Mutating a minibinder against a DUF2778 domain-containing protein

The surface this binder covers is a patch of loops on a DUF2778 domain-containing protein from Betaproteobacteria. It mixes hydrophobic side chains, including a methionine, a leucine and a tyrosine, with serines, acidic residues and exposed backbone. The binder is a helical miniprotein of 63 residues. All structures and effects on binding described here are inferred by computation, and none has been measured.

Target sequence: MPDWGYEQSTGNLYRDGVVVAPVAQGYSGYGSGKNNPDMQAASDLGPIPVGEYSIGPMVELHGGQVKNAVTLTPSPANQMFGRTGFFCHGDSNDHPGEASQGCIIIKELAIRQQMAASAPAILRVVRGP

Starting binder: SRRRNTLRGIRDAMRAIGLSEAEQDEYMRLIERLGYEEFMRLARASPNLLELLAAVRRAVEAQ

In silico complex, binder last:
């Protein structure tokens, strides 16, 4: 059983099979692809693809514009459709709900800190209902 | 390629919401007429697939 779970269609994050976020407010993908599992092959639109990811350390992205991003390294067994660069990071202050082109967005820093602290750990992404 | 994967994803999504093969073919032709760059602009601006497909049709009809 993976340590963490993420559902593409709902944005729900699970730890040990239990919903972690106090509100199921995660998301992945952009515009018409946001939270749409059937678009996971669509670069820059679809959610993070189904599969397993190794959870790694927190990093800064975009020259420090995004702090506290959790690295997500796909298993070689995943179908990634040529898509790369997956993380879990916070939402945009200026454009809430629009911070992802495929990364998982979890706005709660404490949850992202728990993810990074759990490493080495596995996140399994599934379609959801 | 990236473009090929994106277009495959769009077609898969059309199938999932119940569009027939003929309807899928029609929308793929509209997307081809519109061009990839403009299609992606609409795809990013639309809140879901149904609104995206409507926007694609409107945009082609406006040409």
């Amino acid at each position: 059983m993976p340590d963490w779970g993420y559902e593409q269609s709902t944005g729900n994050l699970y730890r040990d099979g239990v919903v972690v976020a106090p509100v199921a407010q995660g998301y992945s993908g952009y515009g018409s692809g946001k939270n749409n599992p059937d678009m996971q092959a669509a670069s820059d639109l679809g959610p993070i693809p189904v599969g397993e990811y190794s959870i790694g350390p927190m990093v800064e992205l975009h020259g420090g514009q995004v702090k506290n991003a959790v690295t997500l390294t796909p298993s070689p067994a995943n179908q990634m459709f040529g898509r790369t660069g997956f993380f879990c990071h916070g939402d945009s202050n200026d454009h809430p709900g629009e911070a992802s082109q495929g990364c998982i967005i979890i706005k709660e820093l404490a949850i992202r800190q728990q993810m990074a602290a759990s490493a080495p750990a596995i996140l399994r992404v599934v379609r959801g209902p | 390629s990236r473009r090929r994967n994106t277009l495959r994803g769009i077609r898969d999504a059309m199938r999932a919401i119940g569009l027939s093969e003929a309807e899928q073919d029609e929308y793929m032709r509209l997307i081809e007429r519109l061009g990839y760059e403009e299609f992606m602009r609409l795809a990013r601006a639309s809140p879901n697939l149904l609104e995206l497909l409507a926007a694609v049709r409107r945009a082609v009809e406006a040409q």

At the start, binder helix 1 lies along the target loop from M39 to D44 and also reaches the backbone of target F81. Helix 3 rests on target Y30 and L45, while its end, the following loop and helix 4 gather around target S32. Each trial mutates the reference, meaning the best design so far, and is compared with it.

Trial 1 is R44M in binder helix 3, where the arginine lies against target Y30. The score is essentially unchanged, and the starting design remains the reference. Methionine also rests on Y30, and binder R2 picks up packing against target D44. The contact with the tyrosine probably depends on a long aliphatic stretch, which both side chains supply.

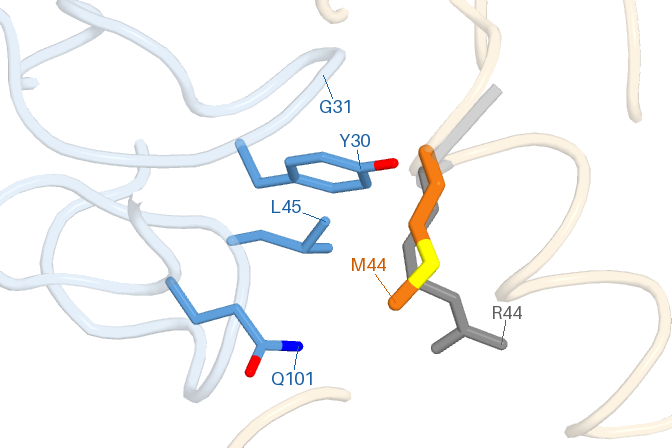
R44M near target Y30, G31, L45 and Q101, with the old side chain in gray, the new one in orange and target residues in blue. These views use one predicted model apiece and draw its polar contacts as dashes; some don't hold up in repeat predictions, and the text doesn't count them.

Trial 2 makes L52E in helix 4, replacing a leucine that sits against target S32. The modelled interface deteriorates, so the mutation is dropped. Glutamate keeps the packing and even adds a hydrogen bond to S32. One possible explanation is that this bond does not repay the cost of partly removing a charged group from water.

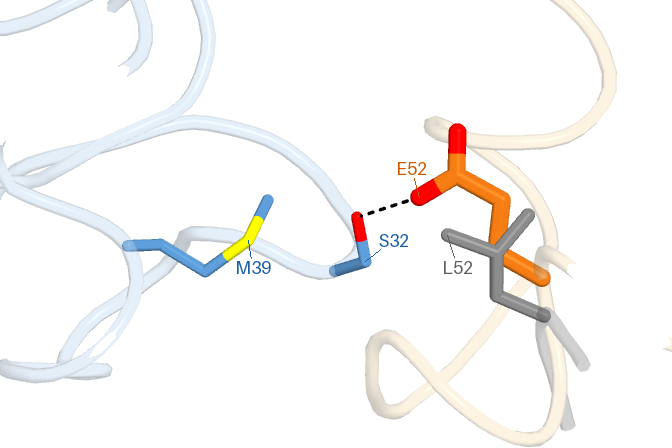
L52E with target S32 and M39.

Trial 3 combines A43M+L49M. Binder A43 touches target L45 and hydrogen bonds through its backbone to target S32, which binder L49 only grazes. The pair is far inferior by the score and is discarded. No reliable binding pose emerges, so there are no new contacts to interpret, and this trial alone cannot assign the damage to either mutation.

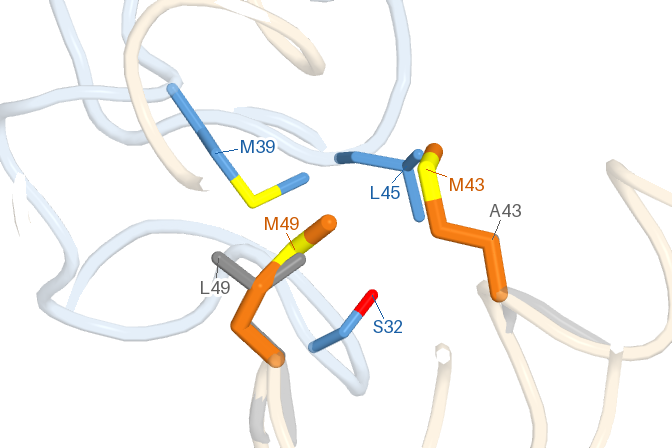
A43M+L49M laid onto the earlier design's pose, with target S32, M39 and L45.

Trial 4 is G9Q in helix 1, where the glycine makes only glancing contact with target D38, M39 and A41. The modelled interface deteriorates sharply, and glycine stays. The variant cannot be placed on the target with confidence. Glycine may be what lets the helix approach this loop so closely, with little room left for a side chain.

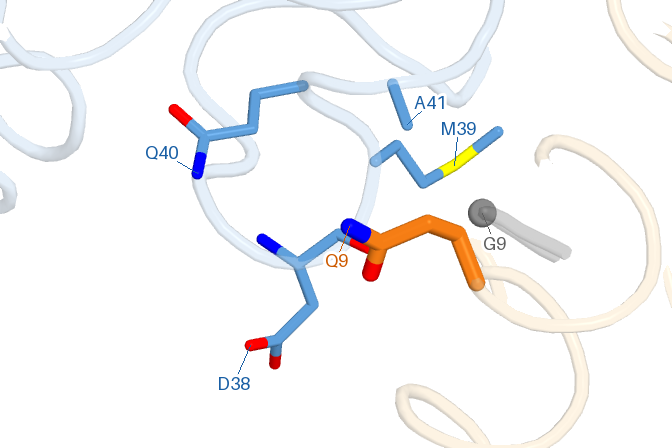
G9Q with target D38, M39, Q40 and A41.

Trial 5 takes A43M alone, changing the alanine that meets target L45 and bonds to target S32 through its backbone. It is far inferior by the score and is rejected. Again there is no dependable pose, so A43M is sufficient for a loss like that in trial 3, while the effect of L49M remains unknown. A longer side chain probably prevents the two backbones from coming within bonding distance.

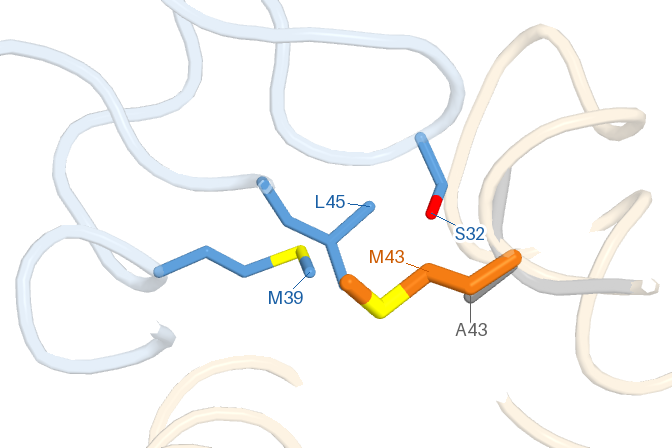
A43M laid onto the earlier design's pose, with target S32, M39 and L45.

In trial 6, L52V shortens the binder leucine that leans on target S32. The result is about level with the reference, which is retained. Valine hardly reaches S32, suggesting that the leucine's packing there contributes little.

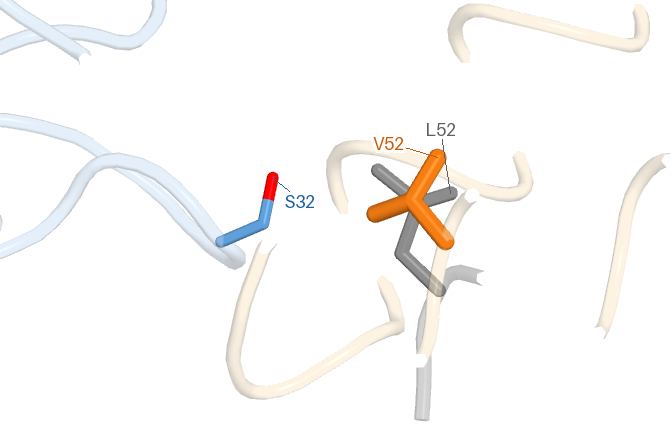
L52V beside target S32.

Trial 7, G9Y, puts an aromatic ring in place of the glycine that skims target D38, M39 and A41. By the score it is greatly inferior, and it is set aside. As with glutamine, the prediction settles on no trustworthy pose. The same result from such different side chains points toward a shortage of space.

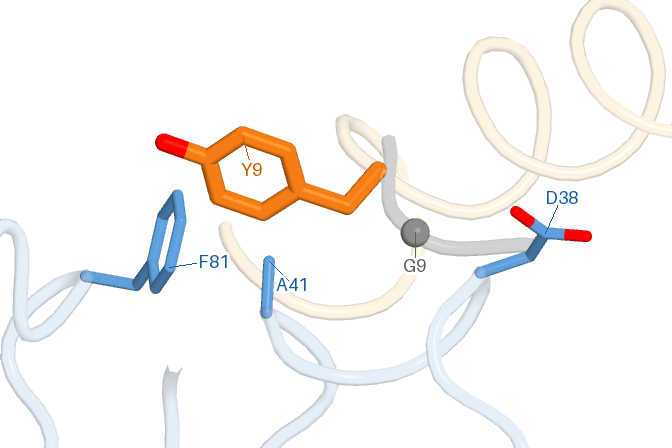
G9Y with target D38, A41 and F81.

Trial 8 is I10L in helix 1, where the isoleucine presses against target M39. The modelled interface deteriorates, and isoleucine is kept. Leucine loses the M39 contact and merely brushes target A42, although binder R2 gains packing against target D44. Since the two side chains are the same size, the position of the branch probably decides the fit.

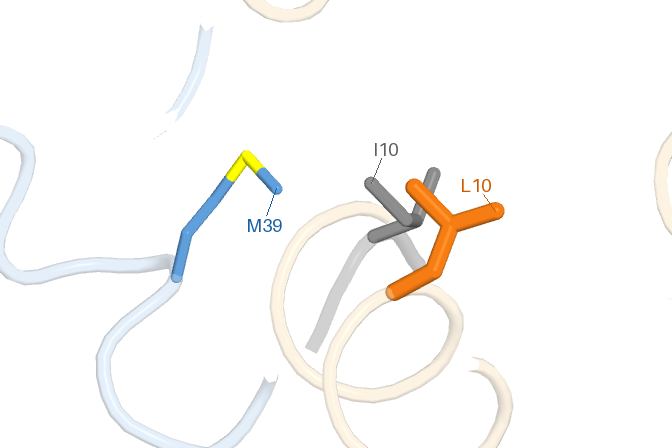
I10L beside target M39.

Trial 9 makes A16Q, further along helix 1, at an alanine in marginal contact with target D38. The modelled interface improves, and this design becomes the reference. Glutamine also touches D38 only lightly, while binder R2 gains packing against target D44. A polar amide may suit this acidic edge, but the contacts do not explain the gain, since the same R2 change appears in trials 1 and 8.

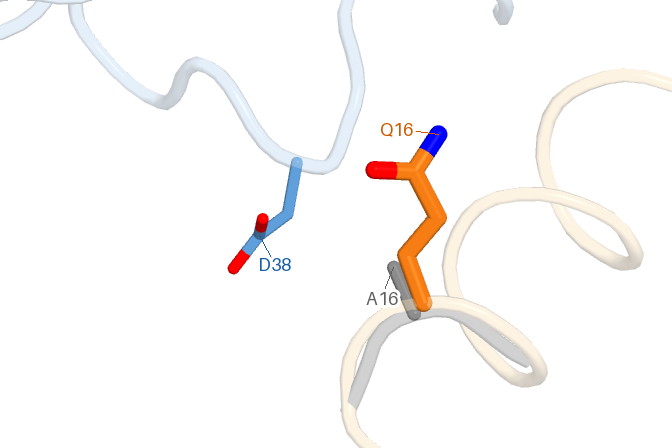
A16Q beside target D38, with the old binder laid onto the new pose.

Trial 10 is L49F in helix 4, at a leucine that rests on target M39 in the current reference. The variant is far inferior by the score and is not adopted. Phenylalanine still lies against M39, so no lost contact accounts for the drop. The larger, rigid ring may fit poorly between the target and the binder's own helices.

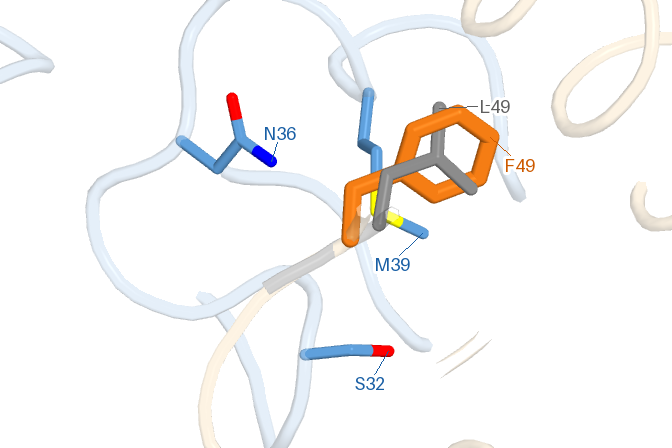
L49F with target S32, N36 and M39.

Trial 11, T6W, replaces a helix 1 threonine that hydrogen bonds to the backbone of target S43. The modelled interface deteriorates, leaving the reference as it is. Tryptophan scarcely contacts S43, and binder A43 loses a hydrogen bond to target S32. Meanwhile binder Y36 gains a bond to target D44, and binder F39 and M40 gain packing against target L45 and Y30, respectively. The bulky ring seems to shift the binder, at a cost these additions do not cover.

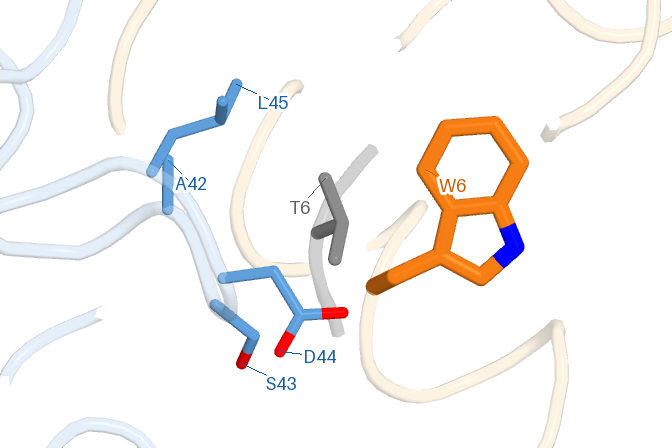
T6W with target A42, S43, D44 and L45.

Trial 12 is A13N, at a helix 1 alanine whose methyl group meets target M39. There is a large deterioration in the modelled interface, and alanine stays. Yet asparagine packs against target D38 and M39 and hydrogen bonds to the backbone of target M39 and A41. Crowding or the cost of burying an amide may outweigh these contacts, which by themselves would suggest a gain.

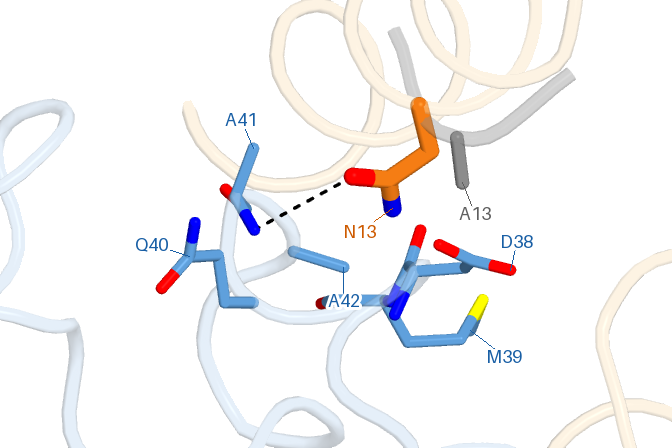
A13N with target D38, M39, Q40, A41 and A42.

Trial 13 makes L52H, again at the leucine lying against target S32. This design is superior by the score, so the reference now carries A16Q+L52H. Histidine both packs against S32 and hydrogen bonds to it. Elsewhere, binder R44 gains a salt bridge to target E98 and binder I10 reaches target L45, while binder A43 loses its L45 packing and a bond to S32. Glutamate also bonds to S32, so histidine's advantage may lie in doing so with a largely neutral ring, or in the accompanying adjustments.

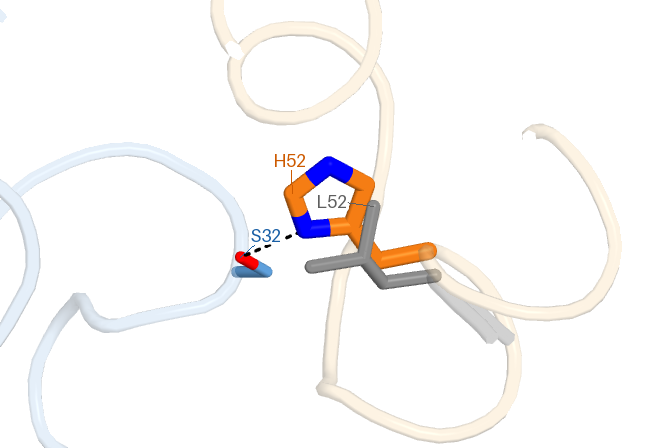
L52H beside target S32.

Trial 14 combines R4E+T6R in helix 1. Binder R4 has no consistent target contact, and binder T6 bonds to the backbone of target S43. The modelled interface improves, and both mutations join the reference. E4 likewise finds no steady partner, whereas R6 forms a salt bridge with target D44. Binder Y36 bonds to D44 too, and binder F39 and M40 gain packing against target L45 and Y30. Binder R2 stops packing against D44, and binder I10 leaves target A42 and L45.

The same helix 3 gains appear with T6W, which makes the salt bridge a plausible source of the difference. However, neither mutation is tested alone, and R4E could contribute by easing repulsion in the binder's arginine-rich N-terminus.

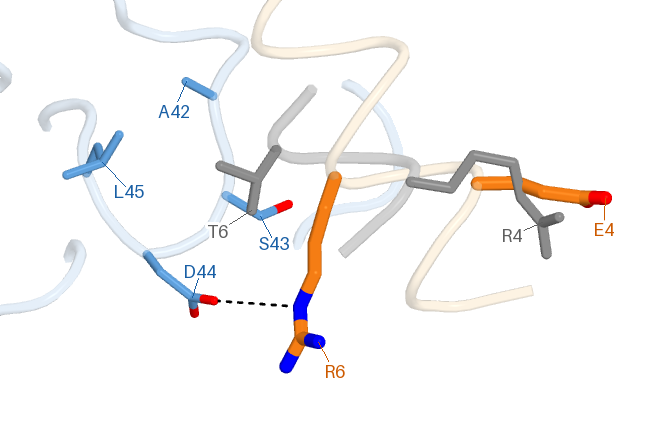
R4E+T6R with target A42, S43, D44 and L45.

Trial 15 is N48D, in the binder loop before helix 4, where the asparagine lightly touches target S32 and N36. The score hardly moves, and the reference stands. Aspartate retains only a faint contact with S32. This position is probably peripheral enough for the new charge to stay in water.

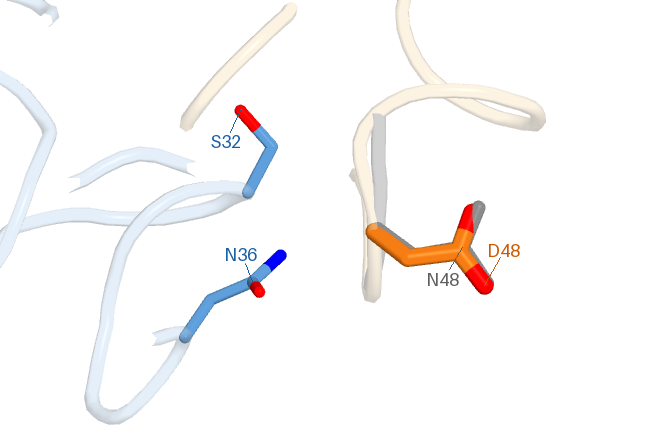
N48D with target S32 and N36.

Trial 16, H52T, replaces the histidine that packs against and bonds to target S32. The outcome is far inferior by the score, so histidine remains. No convincing pose is found. Threonine may be too short to reproduce the histidine's interaction, but length is unlikely to be the whole story, because the similarly sized valine matches leucine in the starting design. Polarity or the intervening mutations may also matter.

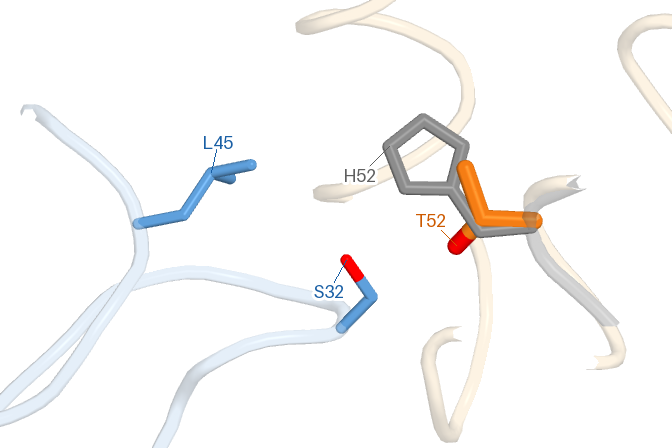
H52T laid onto the earlier design's pose, with target S32 and L45.

Trial 17 pairs R6M+S46R. Binder R6 makes the salt bridge to target D44, and binder S46, in the loop after helix 3, bonds backbone to backbone with target S32. The modelled interface deteriorates greatly, and neither mutation is kept. R46 preserves the backbone bond, but M6 trades the salt bridge for packing against target S43. Binder N5 loses its hydrogen bonds to target S43 and F81, while binder I10 regains target A42. The lost polar contacts of helix 1 are a likely cause, though a penalty from S46R cannot be excluded.

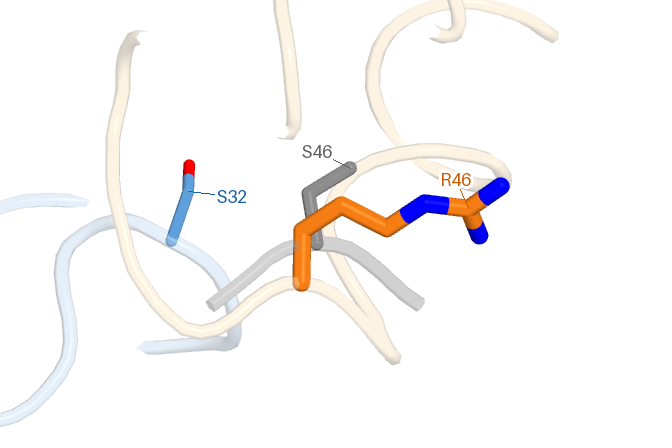
S46R beside target S32.

The best design overall is the one from trial 14, carrying R4E+T6R+A16Q+L52H. It is far superior to the start by the score, and its interface is predicted with confidence.

Final binder: SRRENRLRGIRDAMRQIGLSEAEQDEYMRLIERLGYEEFMRLARASPNLLEHLAAVRRAVEAQ

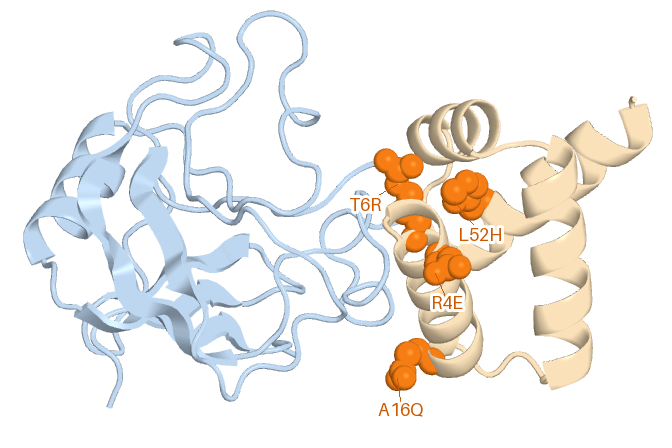
The whole final complex, with the target in pale blue, the binder in pale orange and side chains that differ from the start as orange spheres.

For a binder to this surface, the predictions favor a helix 1 that begins with polar contacts and continues with a close fit. Binder N5 hydrogen bonds to target S43 and the backbone of target F81, and arginine at position 6, introduced together with E4, pairs with target D44. Further along, they favor glycine at binder position 9, isoleucine over leucine at 10, alanine at 13 against target M39, and glutamine at 16, which joins binder I17 against target D38 in the final model.

Across the rest of the interface, binder Y36 bonds to target D44, the hydrophobic binder residues F39, M40 and L49 cover target L45, Y30 and M39, and binder R44 lies on Y30 while pairing with target E98. Target S32 is held by the backbones of binder A43 and S46 and by position 52, where histidine is the best residue tried.

The predictions argue against enlarging binder G9, A13 or A43, placing tryptophan at 6 or phenylalanine at 49, using glutamate or threonine at 52, and combining R6M+S46R. On these loops, an added hydrogen bond is expected to help binding only when the side chain that brings it also suits the space and polarity around it.